The target is the transcriptional regulatory protein DevR (DosR) from Nocardia.

Target sequence: MSTTSHRGSGRSRPASARRVRVLLVDKERAVRRAVRDLLDLDPAVSVAGEAATLAKGRLLIAELRPDVVILEPQLPDGDGLELCRSVPADAATRFLILTSDVSAGAMLDAVGAGAAGYIVKDLTGLALADSVKAVAAGESYLDGHATPVLMREFRRRALAER

Starting binder: PSLYERVKEAKEKVDGLKTYEEIMKAAEEAYEEVPKEVEGDEYLQNSAKRFFNIAKYVLKKLKGNLKRMDKILKNFLSNLMKVAEKWDKKQAQ

The predicted pose of the binder on its target:
Amino acid sequence: MSTTSHRGSGRSRPASARRVRVLLVDKERAVRRAVRDLLDLDPAVSVAGEAATLAKGRLLIAELRPDVVILEPQLPDGDGLELCRSVPADAATRFLILTSDVSAGAMLDAVGAGAAGYIVKDLTGLALADSVKAVAAGESYLDGHATPVLMREFRRRALAER
Amino acid sequence: PSLYERVKEAKEKVDGLKTYEEIMKAAEEAYEEVPKEVEGDEYLQNSAKRFFNIAKYVLKKLKGNLKRMDKILKNFLSNLMKVAEKWDKKQAQ
Repeated sequence: MSTTSHRGSGRSRPASARRVRVLLVDKERAVRRAVRDLLDLDPAVSVAGEAATLAKGRLLIAELRPDVVILEPQLPDGDGLELCRSVPADAATRFLILTSDVSAGAMLDAVGAGAAGYIVKDLTGLALADSVKAVAAGESYLDGHATPVLMREFRRRALAER
Repeated sequence: PSLYERVKEAKEKVDGLKTYEEIMKAAEEAYEEVPKEVEGDEYLQNSAKRFFNIAKYVLKKLKGNLKRMDKILKNFLSNLMKVAEKWDKKQAQ
């Protein structure tokens, strides 16, 4: 690592000071702008790029190799979960879904595509940067809105299956 | 005037604000121009509320950094103009 930003710190050497690099994929500029403003508060997170389409998202994932993609699956040129499915299982890039879709089907589709987390676009909780860092570290994340929906659906399917 | 035009005018008036309190008040006043109950469009109401809540939180964290707060206020107002634009188009249908 060639950065010298931690020269005065007695603790910085054992852990990487490298920021978690995020790609924002969402068709709405207003959403990307608001998310960027929120993430910019946290010095451990950097927004490395933005895409409004599936095609651009695919190009930027290859070019930037972000640590985390914050992804809205409903994109003008297709299903954004294709980005998630297309990343090799051993790649470091992780996907955090950020969407208005509260349906159990959409959540299950995202998990099945290999997404590391699911956040409903009710961002009254201010933990987005923490979720990004957790996902980058290999954890999974479901927000308070998604968790009960998924648990109810799992229960429903378990009862129907016997 | 249209909701978009009202928010645009609010954005044009925010240059030169010098305090957190002035900036926060400007954000609150602009948000109040969005109808409290946008008839038949919970999505747009929730979008505007979400953008305002994010802006409010970010501005509070940036208190004392006027340059960054000004950018956040203008970003919020631009986002609110997008909500207003969608609302106005829906009303014209």

Every structure and binding outcome here is computed, and none has been measured.

If K61E/N75S is engineered into the starting binder, the target is predicted to find it a far looser partner. Binder K61 rests against target L41, while N75 touches target R33 and hydrogen-bonds to D37. Serine may be too short for that bond, but the mutant has no reliable modelled placement, and either mutation could be responsible.

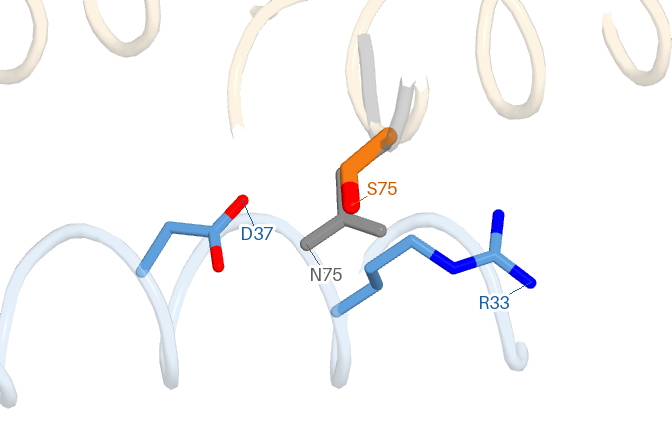
N75S is overlaid on the starting pose, with the old side chain gray, the new one orange, and target R33 and D37 blue. Only one of the repeated predictions is pictured each time, with dashes for its possible hydrogen bonds; the text counts only contacts that most of the models share.

The starting binder, still the incumbent, is changed by Y57V/I72R. What follows for predicted binding is severe impairment. Y57 covers target L38, L41 and L126, and I72 lies against target D37. No convincing complex forms, perhaps because valine cannot span those leucines or arginine fits poorly.

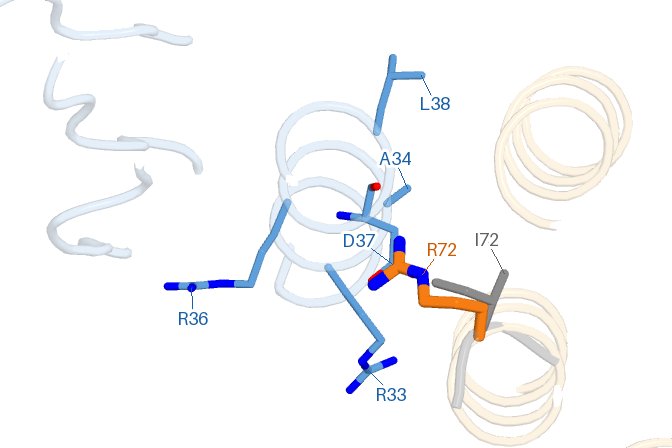
I72R is overlaid on the starting pose near target R33, R36 and D37.

With R50M/R68K, the computed hold on the target is tighter. M50 gives up arginine's hydrogen bond to the backbone of target K121, keeps touching K121 and L123, and adds V31, suggesting that a nonpolar side chain suits this patch. R68 only grazes target D40, and K68 makes no lasting contact. The pair is carried forward as the new incumbent.

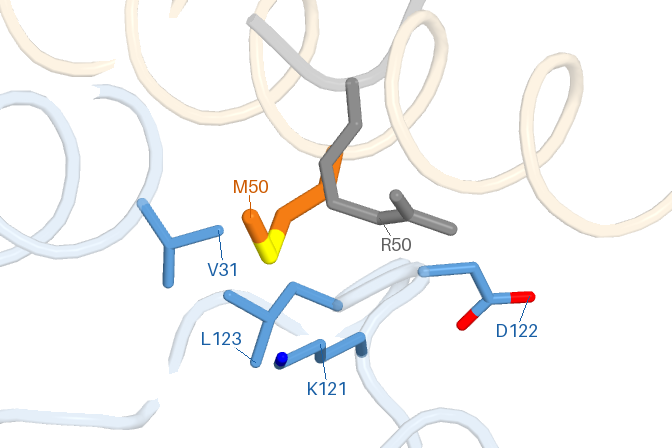
R50M is shown with target V31, K121 and L123.

On this prediction, Y43F/M50F would make binding much weaker. Y43, now against target S100, loses its hydroxyl, and a rigid ring replaces the flexible methionine beside target V31, K121 and L123. The mutant's placement is too uncertain to show which change matters.

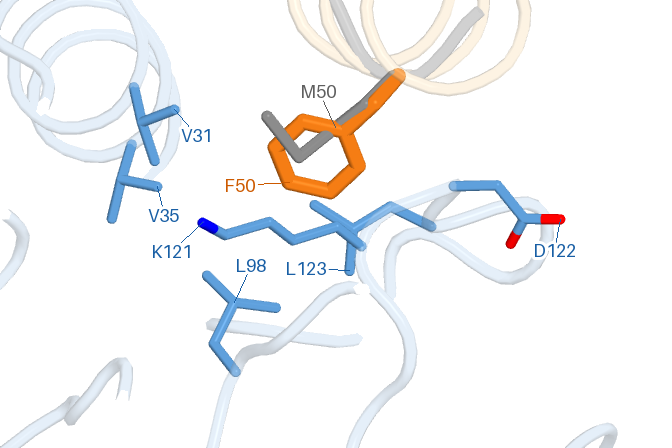
M50F is overlaid on the incumbent's pose among target V31, K121 and L123.

Carrying F51Y/N79W, the binder is greatly impaired in predicted binding relative to the incumbent. F51 sits on target A30, V31 and A34, and N79 hydrogen-bonds to target R33 and the A30 backbone. Bulky tryptophan probably cannot reproduce those bonds, though there is no dependable complex to inspect.

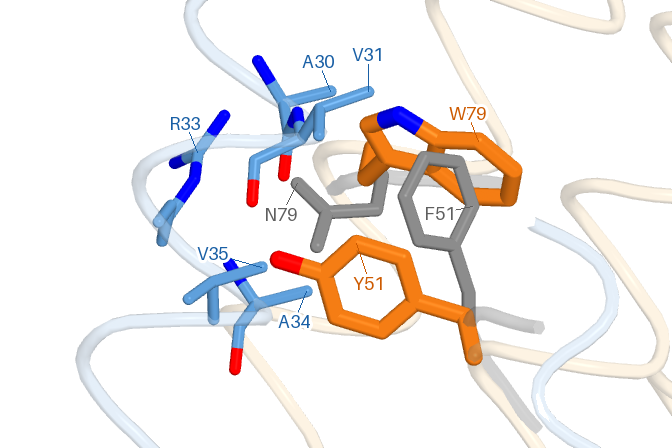
F51Y and N79W are overlaid on the incumbent's pose along target A30, V31, R33 and A34.

If Y43F/N79S is introduced, the target is expected to find the binder a much looser partner. Position 43 again loses its hydroxyl near target S100, and S79 may fall short of target A30 and R33. The mutant settles into no clear binding position.

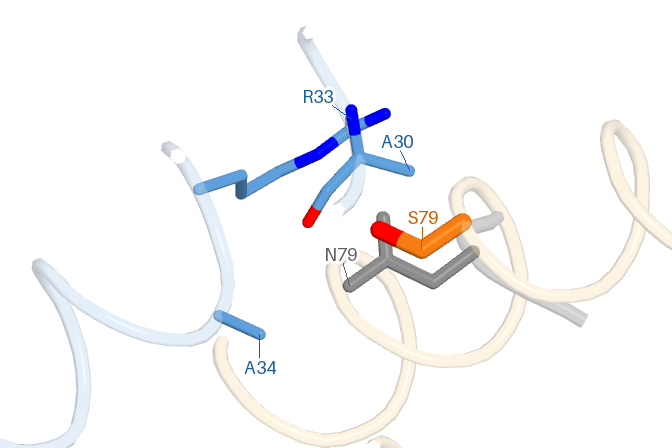
N79S is overlaid on the incumbent's pose beside target A30 and R33.

The binder is changed by Y43N/N46Y, with essentially no net effect on predicted binding. N43 hydrogen-bonds to target S100, which tyrosine only leaned on. Y46 keeps asparagine's contact with target D122 and spreads over S100, V102, V120 and K121, while binder K49 also reaches D122. Extra contacts need not bring a gain, and the incumbent stays.

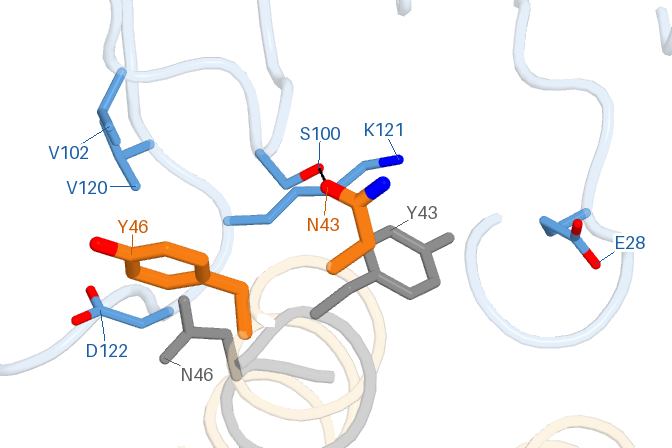
Y43N and N46Y are shown with target S100, V102, V120, K121 and D122.

With P35Y/F51Y, the modelled hold is tighter, and this mutant becomes the incumbent. Position 35, on the binder's second helix, has no persistent target contact before or after. Y51 meets target A30, V31 and A34 just as phenylalanine does, so the contacts leave the gain unexplained. Tolerance of Y51 here does point to N79W as the likelier problem in F51Y/N79W.

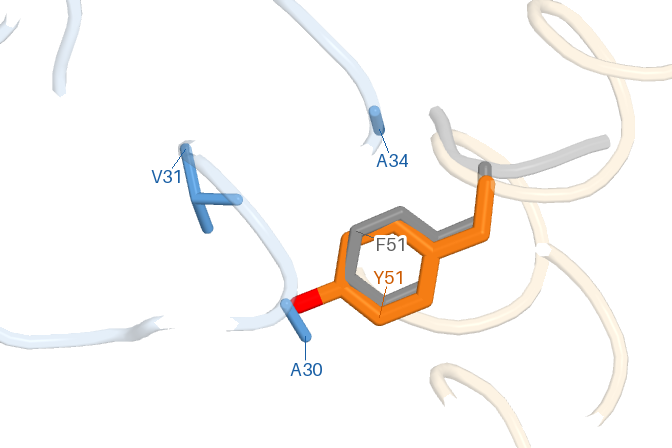
F51Y is shown against target A30, V31 and A34.

On this prediction, Y57Q/I72L would make binding far weaker. Q57 retains target L38 and hydrogen-bonds to the L126 backbone, but loses the ring's packing against L41 and L126. L72 only brushes target D37. Binder N75 lets go of D37, and N79 loses its bond to target A30. New contacts from binder K49 and N53 to target D122 and L123, respectively, apparently cannot compensate.

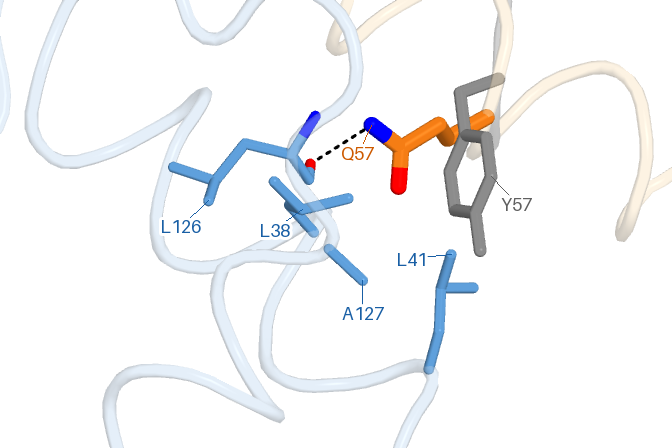
Y57Q is shown with target L38, L41 and L126.

Carrying M50Q/N53Y, the binder falls far below the incumbent in predicted binding. Glutamine puts a polar amide where methionine meets target V31 and L123, and tyrosine adds bulk where N53 skims target L126. Either might disturb this hydrophobic surface, but no trustworthy complex emerges.

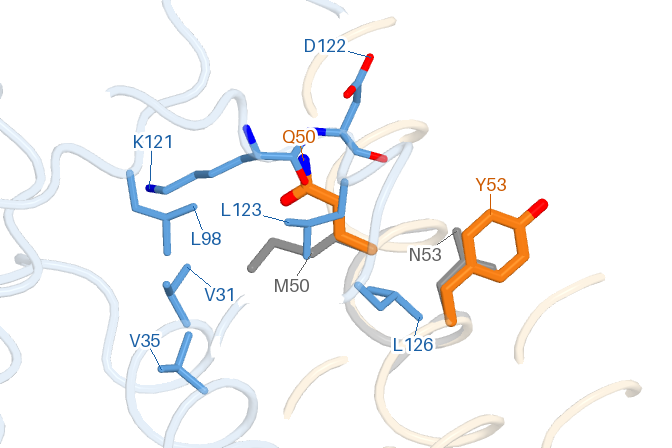
M50Q and N53Y are overlaid on the incumbent's pose near target V31, L123 and L126.

If N79Q/K86H is built in, the target is predicted to find a far looser partner, with no well-defined docking. Glutamine's extra carbon may push the amide out of register with target A30 and R33. Histidine, shorter than lysine and mostly neutral, is unlikely to preserve the salt bridge from K86 to target E28.

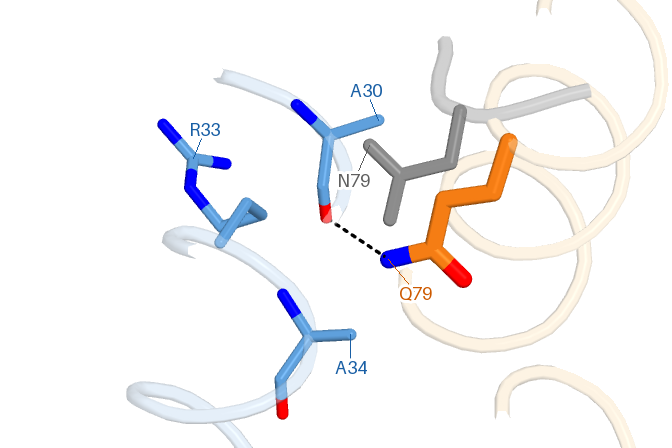
N79Q is shown with target A30, R33 and A34.

The binder is changed by M50I/N79D. What follows is a large loss of computed binding. Branched isoleucine may fit differently against target V31, K121 and L123, and aspartate cannot donate asparagine's hydrogen bond to the target A30 backbone. Without a credible complex, both explanations remain inferences.

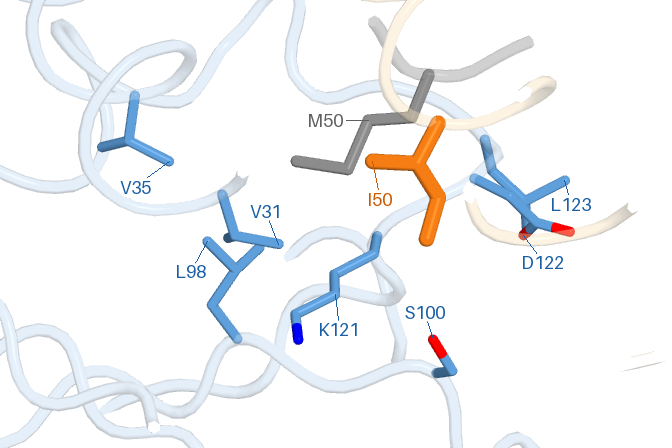
M50I is shown among target V31, K121 and L123.

With M50F/K82E, the predicted hold is tighter. K82 touches only target A30, whereas E82 also forms salt bridges with target R29 and R33, plausibly outweighing the nearby negative charge of target E28. F50 keeps only target K121 among methionine's partners. Binder Y43 regains a starting hydrogen bond to target E28, while I54 loses target L123. The charge reversal is an appealing explanation, but it is not tested alone, and both mutations enter the incumbent.

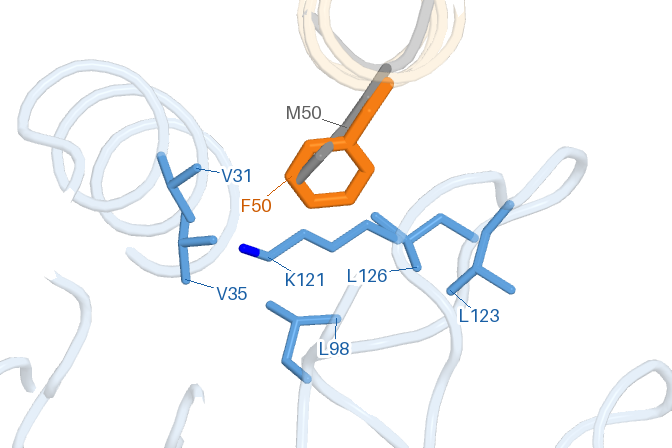
M50F is shown with target V31, K121 and L123.

On this prediction, I54V/E82D would make binding little different. The smaller V54 keeps target A34 and L38 but loses L126. The shorter D82 keeps the salt bridge to target R29 but not the one to R33. Both trims seem tolerated, though neither is adopted.

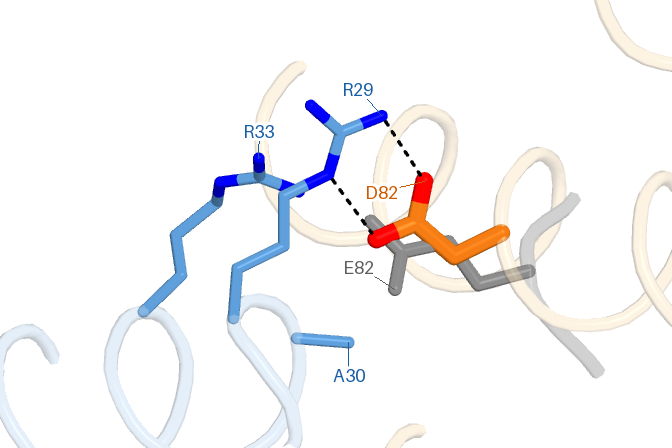
E82D is shown with target R29, A30 and R33.

Carrying V58L/E82D, the binder is about level in predicted binding with the incumbent, which stays. L58 adds target D37 to valine's contacts with L38 and L41. D82 again pairs with target R29, suggesting that a shorter acid can serve here.

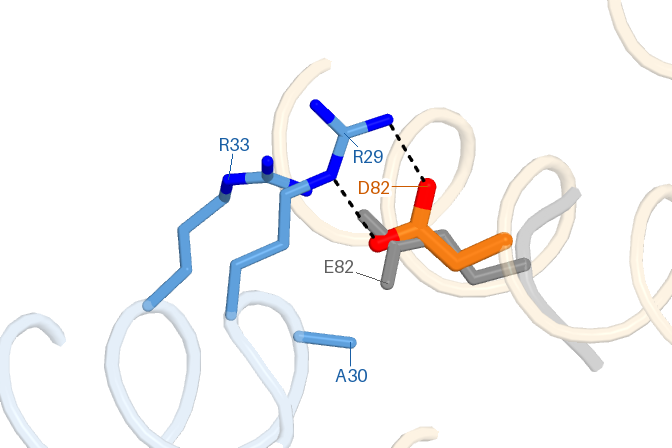
E82D appears beside target R29, A30 and R33.

If I72Y/E82T is engineered in, the target is expected to find a much looser partner. Neutral T82 touches target A30 but loses the salt bridges to R29 and R33. Y72 still lies against target D37, but binder N75 loses that residue, possibly displaced by the ring. These losses seem to outweigh new contacts from binder F50 to target V31 and from binder N53 to the target D122 backbone.

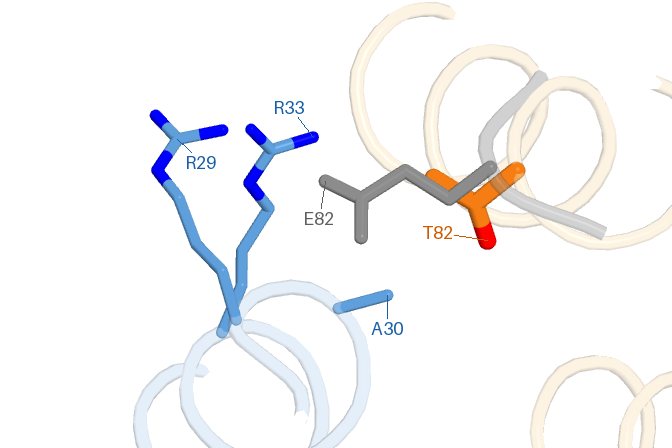
E82T is shown with target R29, A30 and R33.

The binder is changed by Y43K/K68R, with no appreciable effect on modelled binding. K43 abandons tyrosine's contacts with target E28 and S100, and R68 restores only a glancing touch on target D40. Both positions appear peripheral, and the incumbent is retained.

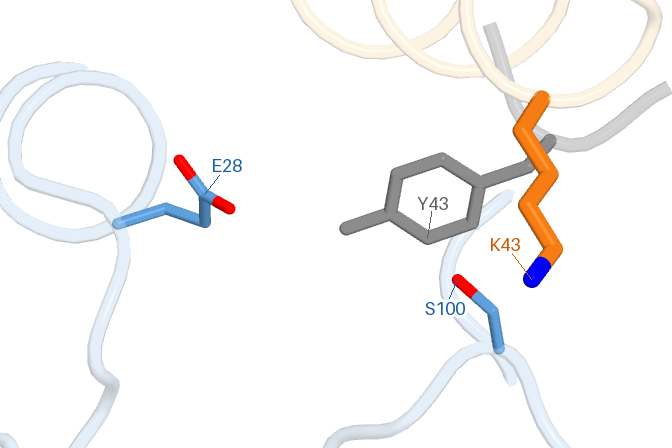
Y43K is shown with target E28 and S100.

The best design overall carries P35Y/R50F/F51Y/R68K/K82E and is predicted to bind far better than the start.

Final binder: PSLYERVKEAKEKVDGLKTYEEIMKAAEEAYEEVYKEVEGDEYLQNSAKFYFNIAKYVLKKLKGNLKKMDKILKNFLSNLMEVAEKWDKKQAQ

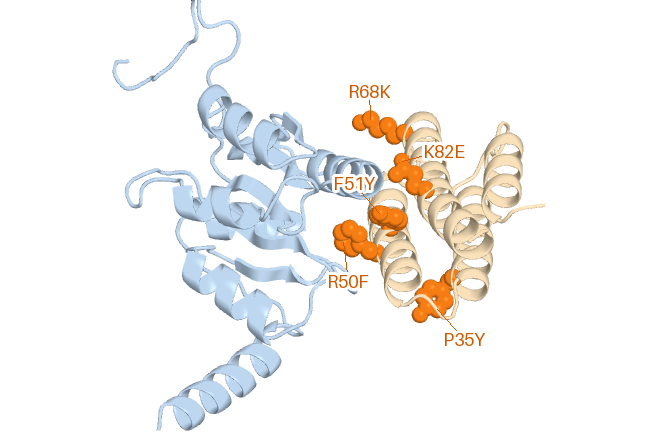
The final complex is shown with the target pale blue, the binder pale orange, and side chains that differ from the start as orange spheres.

The predictions favor a binder whose third helix lays a broad, largely nonpolar face on the target. Binder Y51 covers target A30, V31 and A34, while I54, Y57 and V58 gather around target L38, and K61 and L62 flank target L41. Tyrosine is preferred at 57, whereas 54 and 58 accept modest aliphatic changes. Position 50 does well with methionine or, depending on the accompanying mutations, phenylalanine.

On the binder's fourth helix, they favor closely matched polar groups: N75 for target D37, N79 for target A30 and R33, an acid at 82 for target R29, and K86 for target E28. Isoleucine is best kept at 72, beside target D37. Binder positions 43 and 68 allow more variety, although both Y43F mutants fare badly.

The predictions argue against replacing binder N79, shrinking Y57, disturbing I72 or N75, putting glutamine or isoleucine at 50, or removing the charges at 82 and 86. Each of these warnings comes from paired mutations, and the one for N79 has the most consistent support.